Designing a minibinder for a DUF6948 domain-containing protein

A tryptophan on a loop is the most distinctive residue at this site on the target, a DUF6948 domain-containing protein from Sphingomonadales. The binder is a helical minibinder of 94 residues. All structures and outcomes here are computed predictions, plausible but not checked by experiment.

Target sequence: MNDTNTTAAGKPVIVRTYSAGVHFGYLLERDGKEVRLASSRRLWRWYGAWTLSEIATSGLDTSKSKVAAPVEITLTEAIEIIDCTPEAVQSIEAAQWAA

Starting binder: GDKEAEEILKAVRKGLGMKKLIKKLLKLAAKGAKKYKKAAKEFAEFLKEEAKGMKDQAEVLLEEIKELVEELGGTKEQEEVLKIFKKKFEEILQ

Computed backbone of the complex, before any changes:
């Protein structure tokens, strides 16, 4: 019941990990390399963007890209955390499926 | 010509608009710009570093570049750009 006024936490990010791929999610906590994400979607394969910066800025091809269904996750070796624009969030969230 | 190629490389370092920038490079190559090979090598090196550790994504990049070359006419110079990208990306795929 205490989550109604903490909505400012959980900004949308792209996280590149050392060995566990690339993830979109809402940043809940960060402690060094450890990152906890709400509603995180693994990016298995993406088209329409060639760099992670492009994904985070403009999004991706929602019909060809493979974006997993949301999960709660803690990533233990994050190496890049990139803030997403609203446009990018809209694009990534519109991608329909896992794998 | 050479100034345009340098502007493309400067923009590449920002990491945004890659598809638009490669199209500009391919058009410059088709016009016979003298430095298109050097620009292609540097562009490919940048994208290689972006795809480092992501073998499947490197393959997607090559596929998309090939499609752009075909879309834009597939001139000898544009095919050479594709060859440069393929060679650079082999370093990732091994």
């Amino acid at each position: 019941m205490n989550d109604t006024n903490t909505t400012a936490a959980g900004k949308p990010v792209i996280v590149r990990t050392y060995s566990a791929g690339v993830h979109f999610g809402y940043l809940l906590e960060r402690d060094g390399k450890e990152v906890r994400l709400a509603s995180s979607r693994r990016l298995w394969r993406w088209y329409g963007a060639w760099t992670l910066s492009e994904i985070a800025t403009s999004g991706l091809d929602t019909s060809k890209s493979k974006v997993a269904a949301p999960v709660e996750i803690t990533l233990t070796e994050a190496i890049e955390i990139i803030d997403c624009t609203p446009e990018a969030v809209q694009s990534i969230e519109a991608a329909q499926w896992a794998a | 010509g050479d100034k345009e190629a340098e502007e493309i490389l400067k923009a590449v370092r920002k990491g945004l608009g890659m598809k638009k920038l490669i199209k500009k490079l391919l058009k410059l190559a088709a016009k016979g710009a003298k430095k298109y090979k050097k620009a292609a090598k540097e562009f490919a090196e940048f994208l290689k570093e972006e795809a480092k550790g992501m073998k499947d994504q490197a393959e997607v990049l090559l596929e998309e570049i090939k499609e752009l070359v075909e879309e834009l006419g597939g001139t000898k110079e544009q095919e050479e750009v594709l060859k440069i990208f393929k060679k650079k990306f082999e370093e990732i795929l091994q």

That tryptophan, target W50, starts out surrounded by binder M18, K19, I22, L47, L61, E64, I65 and L68. Each trial makes one or more substitutions in the current lead, the best binder so far.

1. Binder K52, in a loop, makes a backbone hydrogen bond to target R16. Does K52P render the binder less effective in the model? Result: No, it is predicted to be more effective, and the variant becomes the current lead. P52 rests against R16 without the hydrogen bond, while binder E50 loses its own bond to R16 and its packing on target T51. Proline may repay these losses by stiffening the loop.

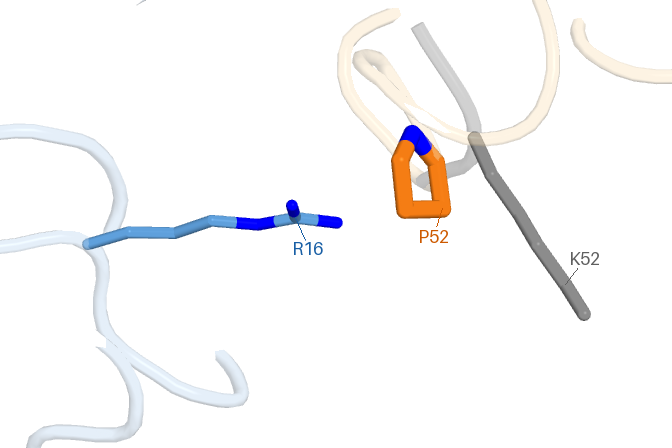
K52P beside target R16, with the old side chain gray, the new one orange and target residues blue. These views use one predicted model apiece and draw its polar contacts as dashes; the text counts only contacts that most of the models share.

2. The backbone of binder loop residues G15 and G17 bonds to target T51 and E54, respectively. Binder M18, in helix 2, lies against target W50, T51 and E54 and also bonds to E54. Tighter or looser predicted binding after G15H, G17H and M18L? Result: Far looser. The binder cannot be placed reliably, so its contacts are unknown. Histidines may crowd the loop, though no substitution can be singled out.

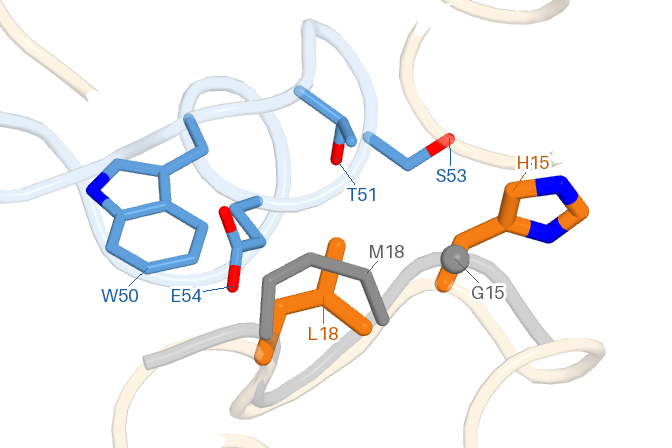
M18L and G15H with target W50, T51, S53 and E54.

3. Neither binder A39, in helix 3, nor loop residue G53 touches the target steadily. Are A39V and G53H bad news for modelled binding? Result: Yes, predicted binding suffers. V39 stays out of contact and H53 only grazes target R16. Its ring may fit poorly there, but the contacts explain little.

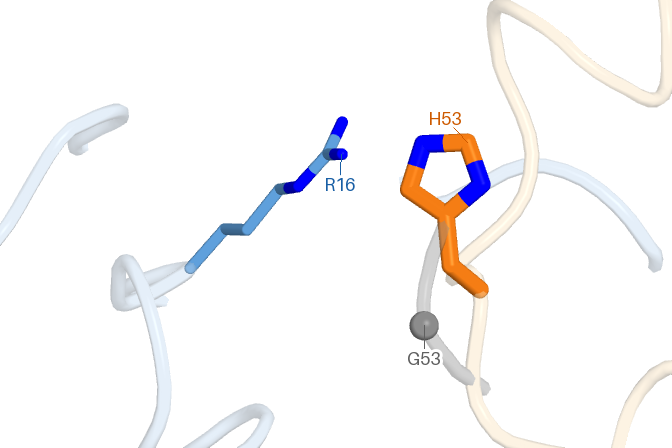
G53H with target R16.

4. Binder L16 rests on target S53 and E54, and binder E50 brushes target R16, T51 and L52. Binder Q57, in helix 4, lies against target W46 and hydrogen-bonds to its backbone. Is weaker binding expected with L16P, E50S and Q57R? Result: Yes, much weaker binding is predicted. No dependable complex emerges. Proline could distort its loop, or arginine could be too long for glutamine's place.

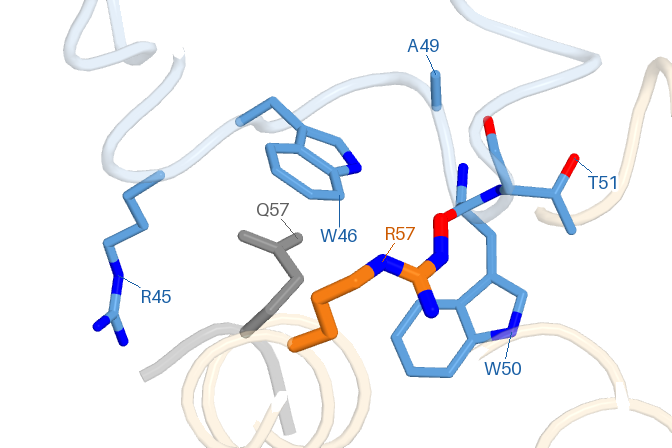
Q57R with target R45, W46, W50 and T51.

5. Binder I22, in helix 2, touches target W50, while K27 in that helix and A51 in a loop have no steady contact. Should I expect I22M, K27R and A51V to leave binding intact, or change it? Result: Expect a change for the better, and all three join the current lead. M22 still meets W50, V51 skims target R16, and R27 stays clear. Flexible methionine may fit the tryptophan ring better, but its share is not isolated.

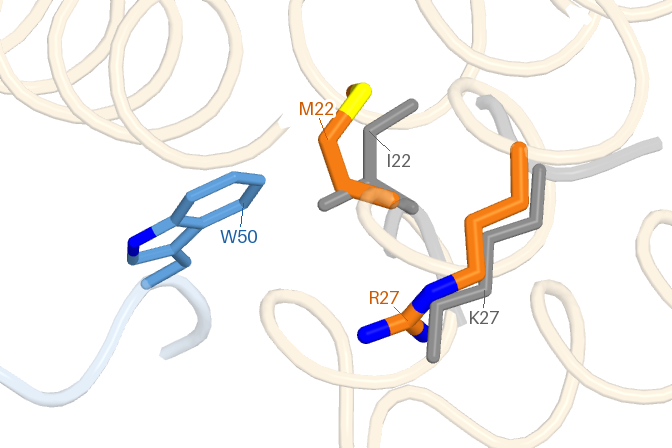
I22M and K27R with target W50.

6. Binder G15 bonds to target T51 and binder Q57 to target W46, while binder V60, in helix 4, sits against target R45 and Y47. Is predicted binding enhanced by G15F, Q57E and V60D? Result: No, greatly diminished. The binder's position becomes uncertain. Possible causes include bulk in the loop, glutamate's inability to donate a hydrogen bond, and charge at a nonpolar contact.

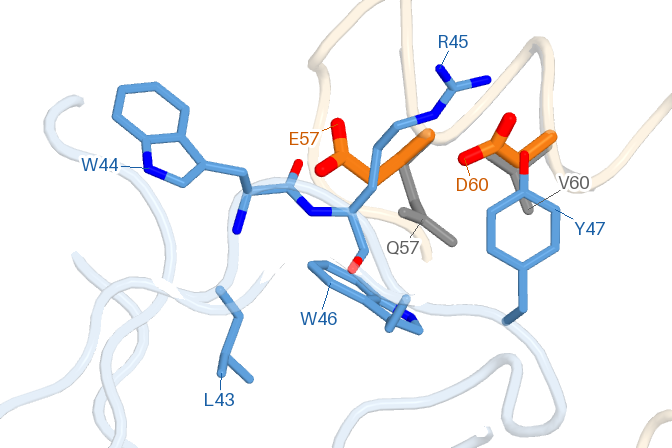
Q57E and V60D, laid onto the earlier design's pose, with target R45, W46 and Y47.

7. Binder K19, in helix 2, leans on target W50, and binder Q57 bonds to target W46. Do K19L and Q57V make the binder less effective in the model? Result: Yes, it is predicted to bind far less effectively, with no trustworthy placement. Valine cannot make glutamine's side-chain hydrogen bond, a plausible cause, although K19L may contribute.

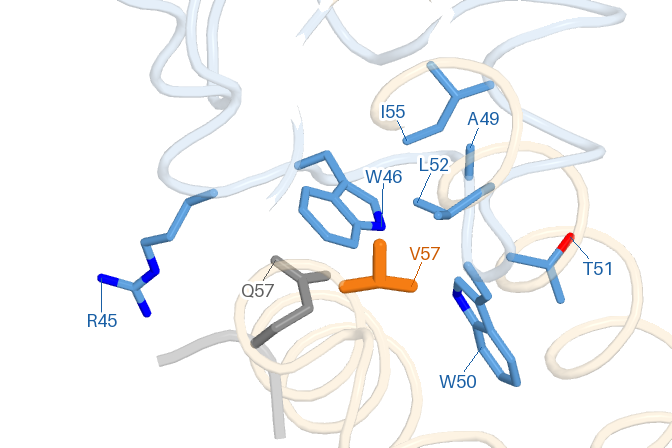
Q57V, laid onto the earlier design's pose, with target R45, W46, W50 and T51.

8. Binder V60 nestles against target R45 and Y47. Tighter or looser modelled binding after V60F? Result: Looser. F60 keeps both partners, but binder E64 loses its packing on Y47, and binder P52 comes away from target V22 and W46. The large ring probably props apart surfaces that valine lets meet.

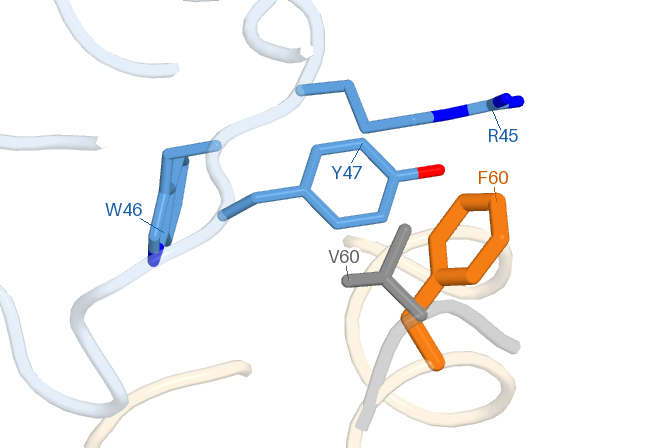
V60F with target R45, W46 and Y47.

9. Binder M18 and K19 both touch target W50, with M18 also meeting T51 and E54, and binder V60 contacts target R45 and Y47. Are M18L, K19L and V60K bad news for modelled binding? Result: Yes, predicted binding suffers badly. No reliable contacts can be read. K60 might repel positively charged R45, and branched leucine might fit less well than M18.

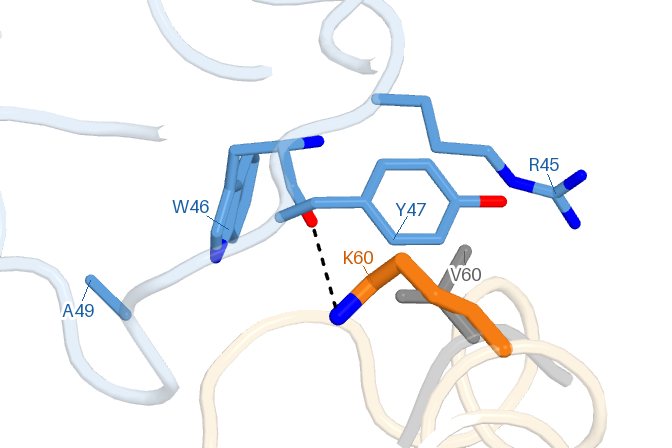
V60K with target R45, W46, Y47 and A49.

10. Binder G17 hydrogen-bonds to target E54 through the loop backbone. Is the G17S variant expected to bind less well than the current lead? Result: Yes, far weaker binding is predicted. S17 hardly reaches E54, binder G15 loses its bond to target T51, and binder L16 leaves target S53 and E54. Glycine probably permits a backbone shape or close approach that even a small side chain hinders.

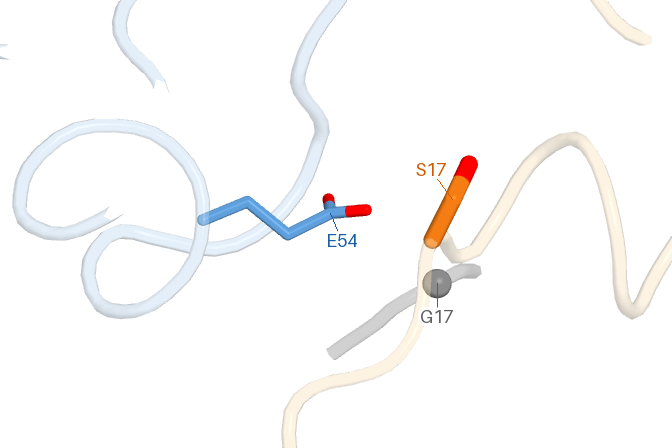
G17S with target E54.

11. Binder M18 meets target W50, T51 and E54, binder P52 rests on target V22 and W46, and binder E63 brushes target Y47. Should I expect M18R, P52Q and E63D to leave binding intact, or change it? Result: Expect a large change for the worse. R18 keeps only its packing on E54, Q52 makes a backbone bond to target R16, and D63 has no steady contact. Binder F46 and M54 gain contacts with target T51 and V22, respectively, but binder G15 and L16 lose their hold. Trading nonpolar residues for polar ones may shift the whole interface.

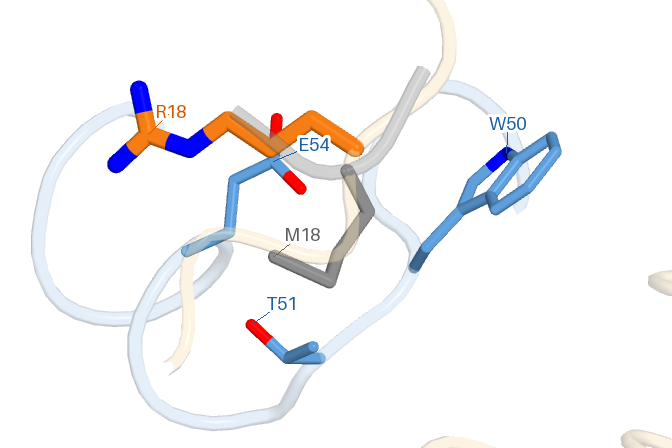
M18R with target W50, T51 and E54.

12. Along binder helix 4, M54 grazes target L43 and W44, Q57 bonds to target W46, and V60 meets target R45 and Y47. Is modelled binding enhanced by M54I, Q57M and V60L? Result: No, sharply diminished. I54 makes no steady contact, while M57 and L60 keep the earlier packing. The bond to W46 disappears, and binder E64 loses its packing on Y47 and its bond to the backbone of target G48. Nonpolar contact seemingly cannot replace these hydrogen bonds.

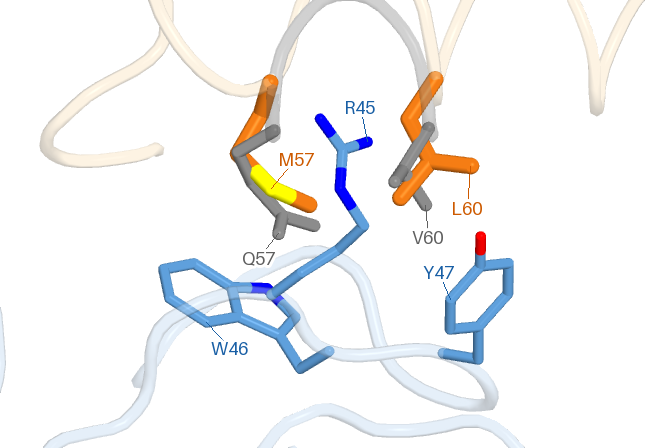
V60L and Q57M with target R45, W46 and Y47.

13. Binder loop residues K35 and G53 have no steady partner on the target. Do K35G and G53D render the binder less effective in the model? Result: No, it is predicted to be more effective, and both enter the current lead. G35 stays out of contact, D53 lightly touches target G21, V22 and W46, and binder E67 gains a salt bridge with target K64. That bridge may help, but neither substitution can be credited alone.

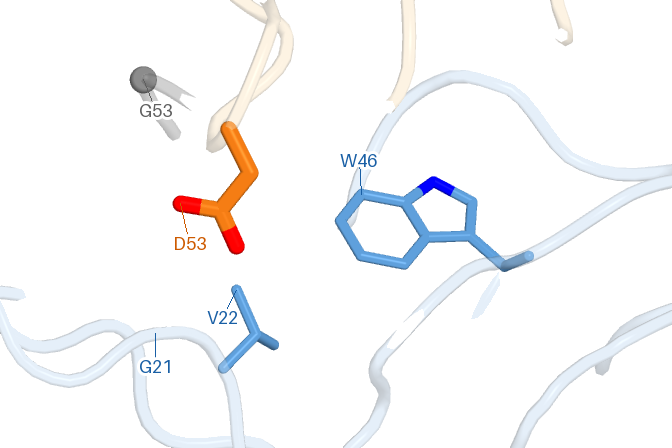
G53D with target G21, V22 and W46.

14. Binder G74 lies in a loop without steady target contact. Tighter or looser predicted binding after G74N? Result: Neither, really, so the current lead stands. N74 makes no steady contact either, and asparagine often suits the same turns as glycine, which may explain the tolerance.

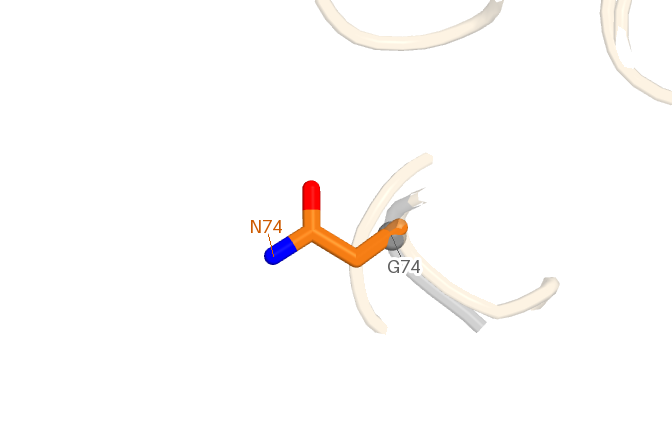
G74N, with no target residue close enough to draw.

15. Binder A39, in helix 3, and K87, in helix 5, lie outside the interface. Are A39V and K87E bad news for modelled binding? Result: No, the prediction is neutral, and neither is kept. Both positions remain out of contact. This hints that G53H caused the setback in trial 3.

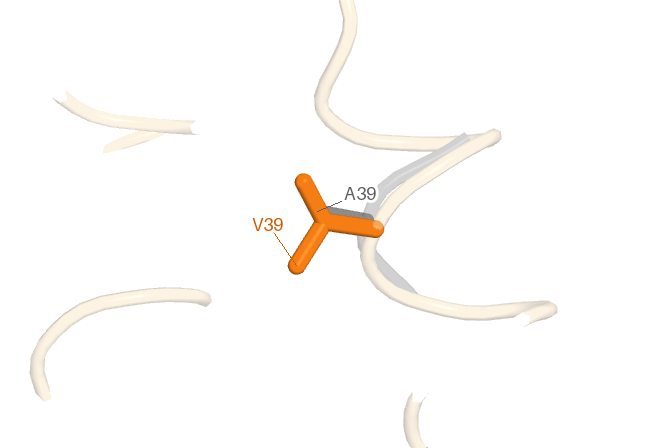
A39V, with no target residue close enough to draw.

16. In the current lead, now carrying G35 and D53, the backbone of G17 bonds to target E54. Is weaker binding expected from G17S in this setting? Result: Yes, much weaker binding is predicted. S17 merely grazes E54, and binder G15 and L16 again lose their contacts. The intervening substitutions apparently do not ease the loop's need for glycine.

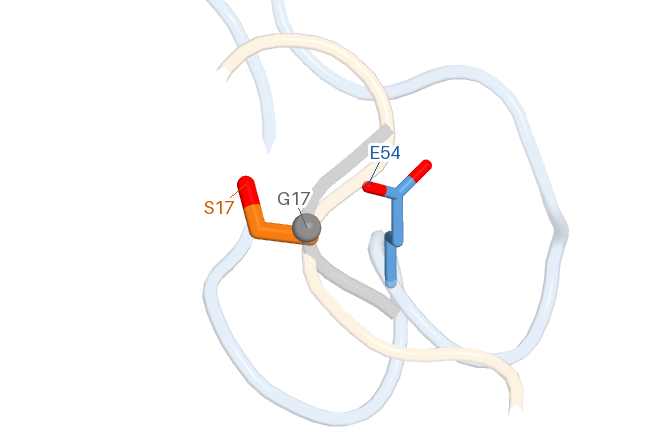
G17S beside target E54.

17. Binder G17 bonds to target E54, whereas binder A11, in helix 1, and K31, in helix 2, lack steady contacts. Should I expect A11D, G17S and K31R to leave binding intact, or change it? Result: Expect a change for the worse. S17 gives up the bond for a faint touch, and D11 and R31 stay clear. The neighboring loop contacts survive, which may explain why the drop is smaller than with G17S alone, though why they survive is unclear.

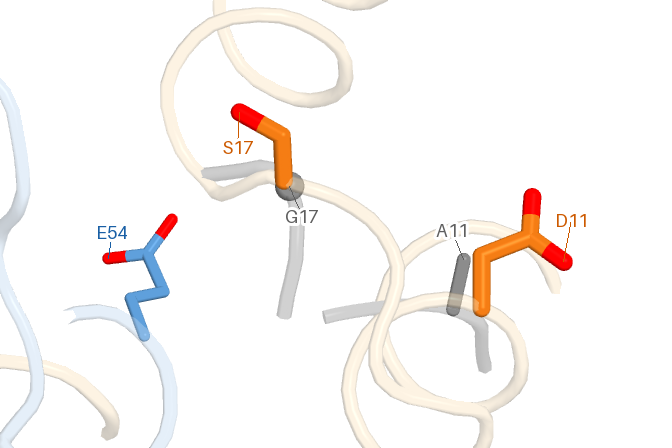
G17S and A11D with target E54.

18. Binder K66, in helix 4, has no steady contact, while binder G17 bonds to target E54. Is predicted binding enhanced by G17S and K66E? Result: No, greatly diminished. E66 finds no partner, S17 scarcely meets E54, and binder G15 and L16 lose their hold on target T51, S53 and E54. The pattern matches G17S alone, making serine the likely cause.

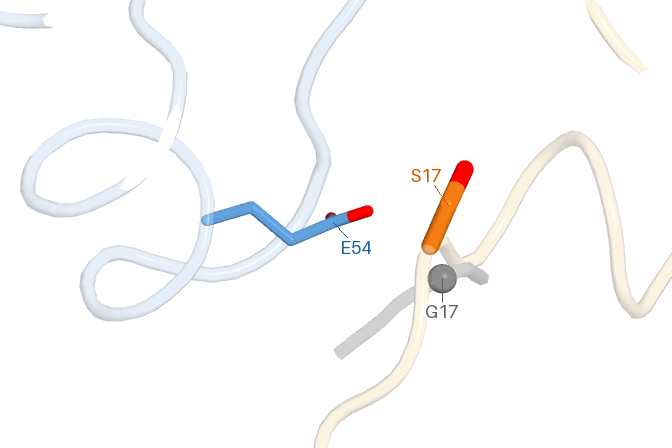
G17S near target E54.

The best design overall comes from trial 13. It carries I22M, K27R, K35G, A51V, K52P and G53D. Its interface is modelled with confidence, and it is predicted to bind far better than the starting binder.

Final binder: GDKEAEEILKAVRKGLGMKKLMKKLLRLAAKGAKGYKKAAKEFAEFLKEEVPDMKDQAEVLLEEIKELVEELGGTKEQEEVLKIFKKKFEEILQ

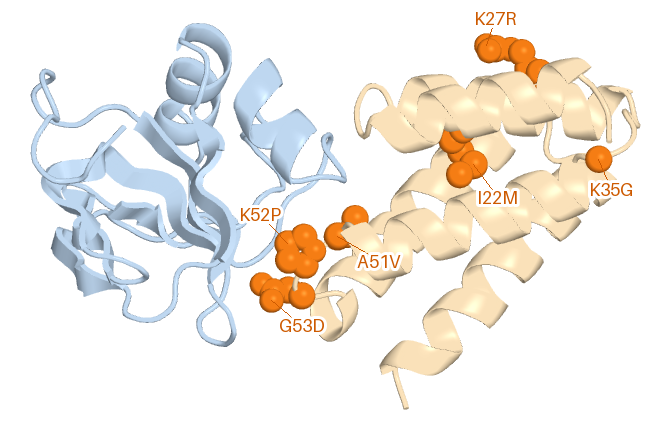
The final complex, with the target pale blue, the binder pale orange and side chains that differ from the start as orange spheres.

The predictions favor a binder that surrounds target W50 with mostly nonpolar side chains, here M18, K19, M22, F43, L47, L61 and I65, while binder E64 hydrogen-bonds to that tryptophan and to the backbone of target G48. Alongside, binder residues 15 to 18 hold target T51 and E54 through backbone hydrogen bonds, and glycine at 17 is the best-supported preference. Proline at binder position 52 is favored in its own right, and ends up against target R16, V22, W46 and L52.

On binder helix 4, the predictions favor compact valine at 60 against target R45 and Y47, and glutamine at 57 to bond with the backbone of target W46, although Q57 is never varied alone. Acidic residues complete the modelled interface, with binder E59 pairing with target R45, and binder E63 and E67 with target K64. The clearest things to avoid in the binder are serine at 17 and a bulky ring at 60. Combinations that replace G15, M18 or Q57, or put a charge at 60, also fare poorly in the model.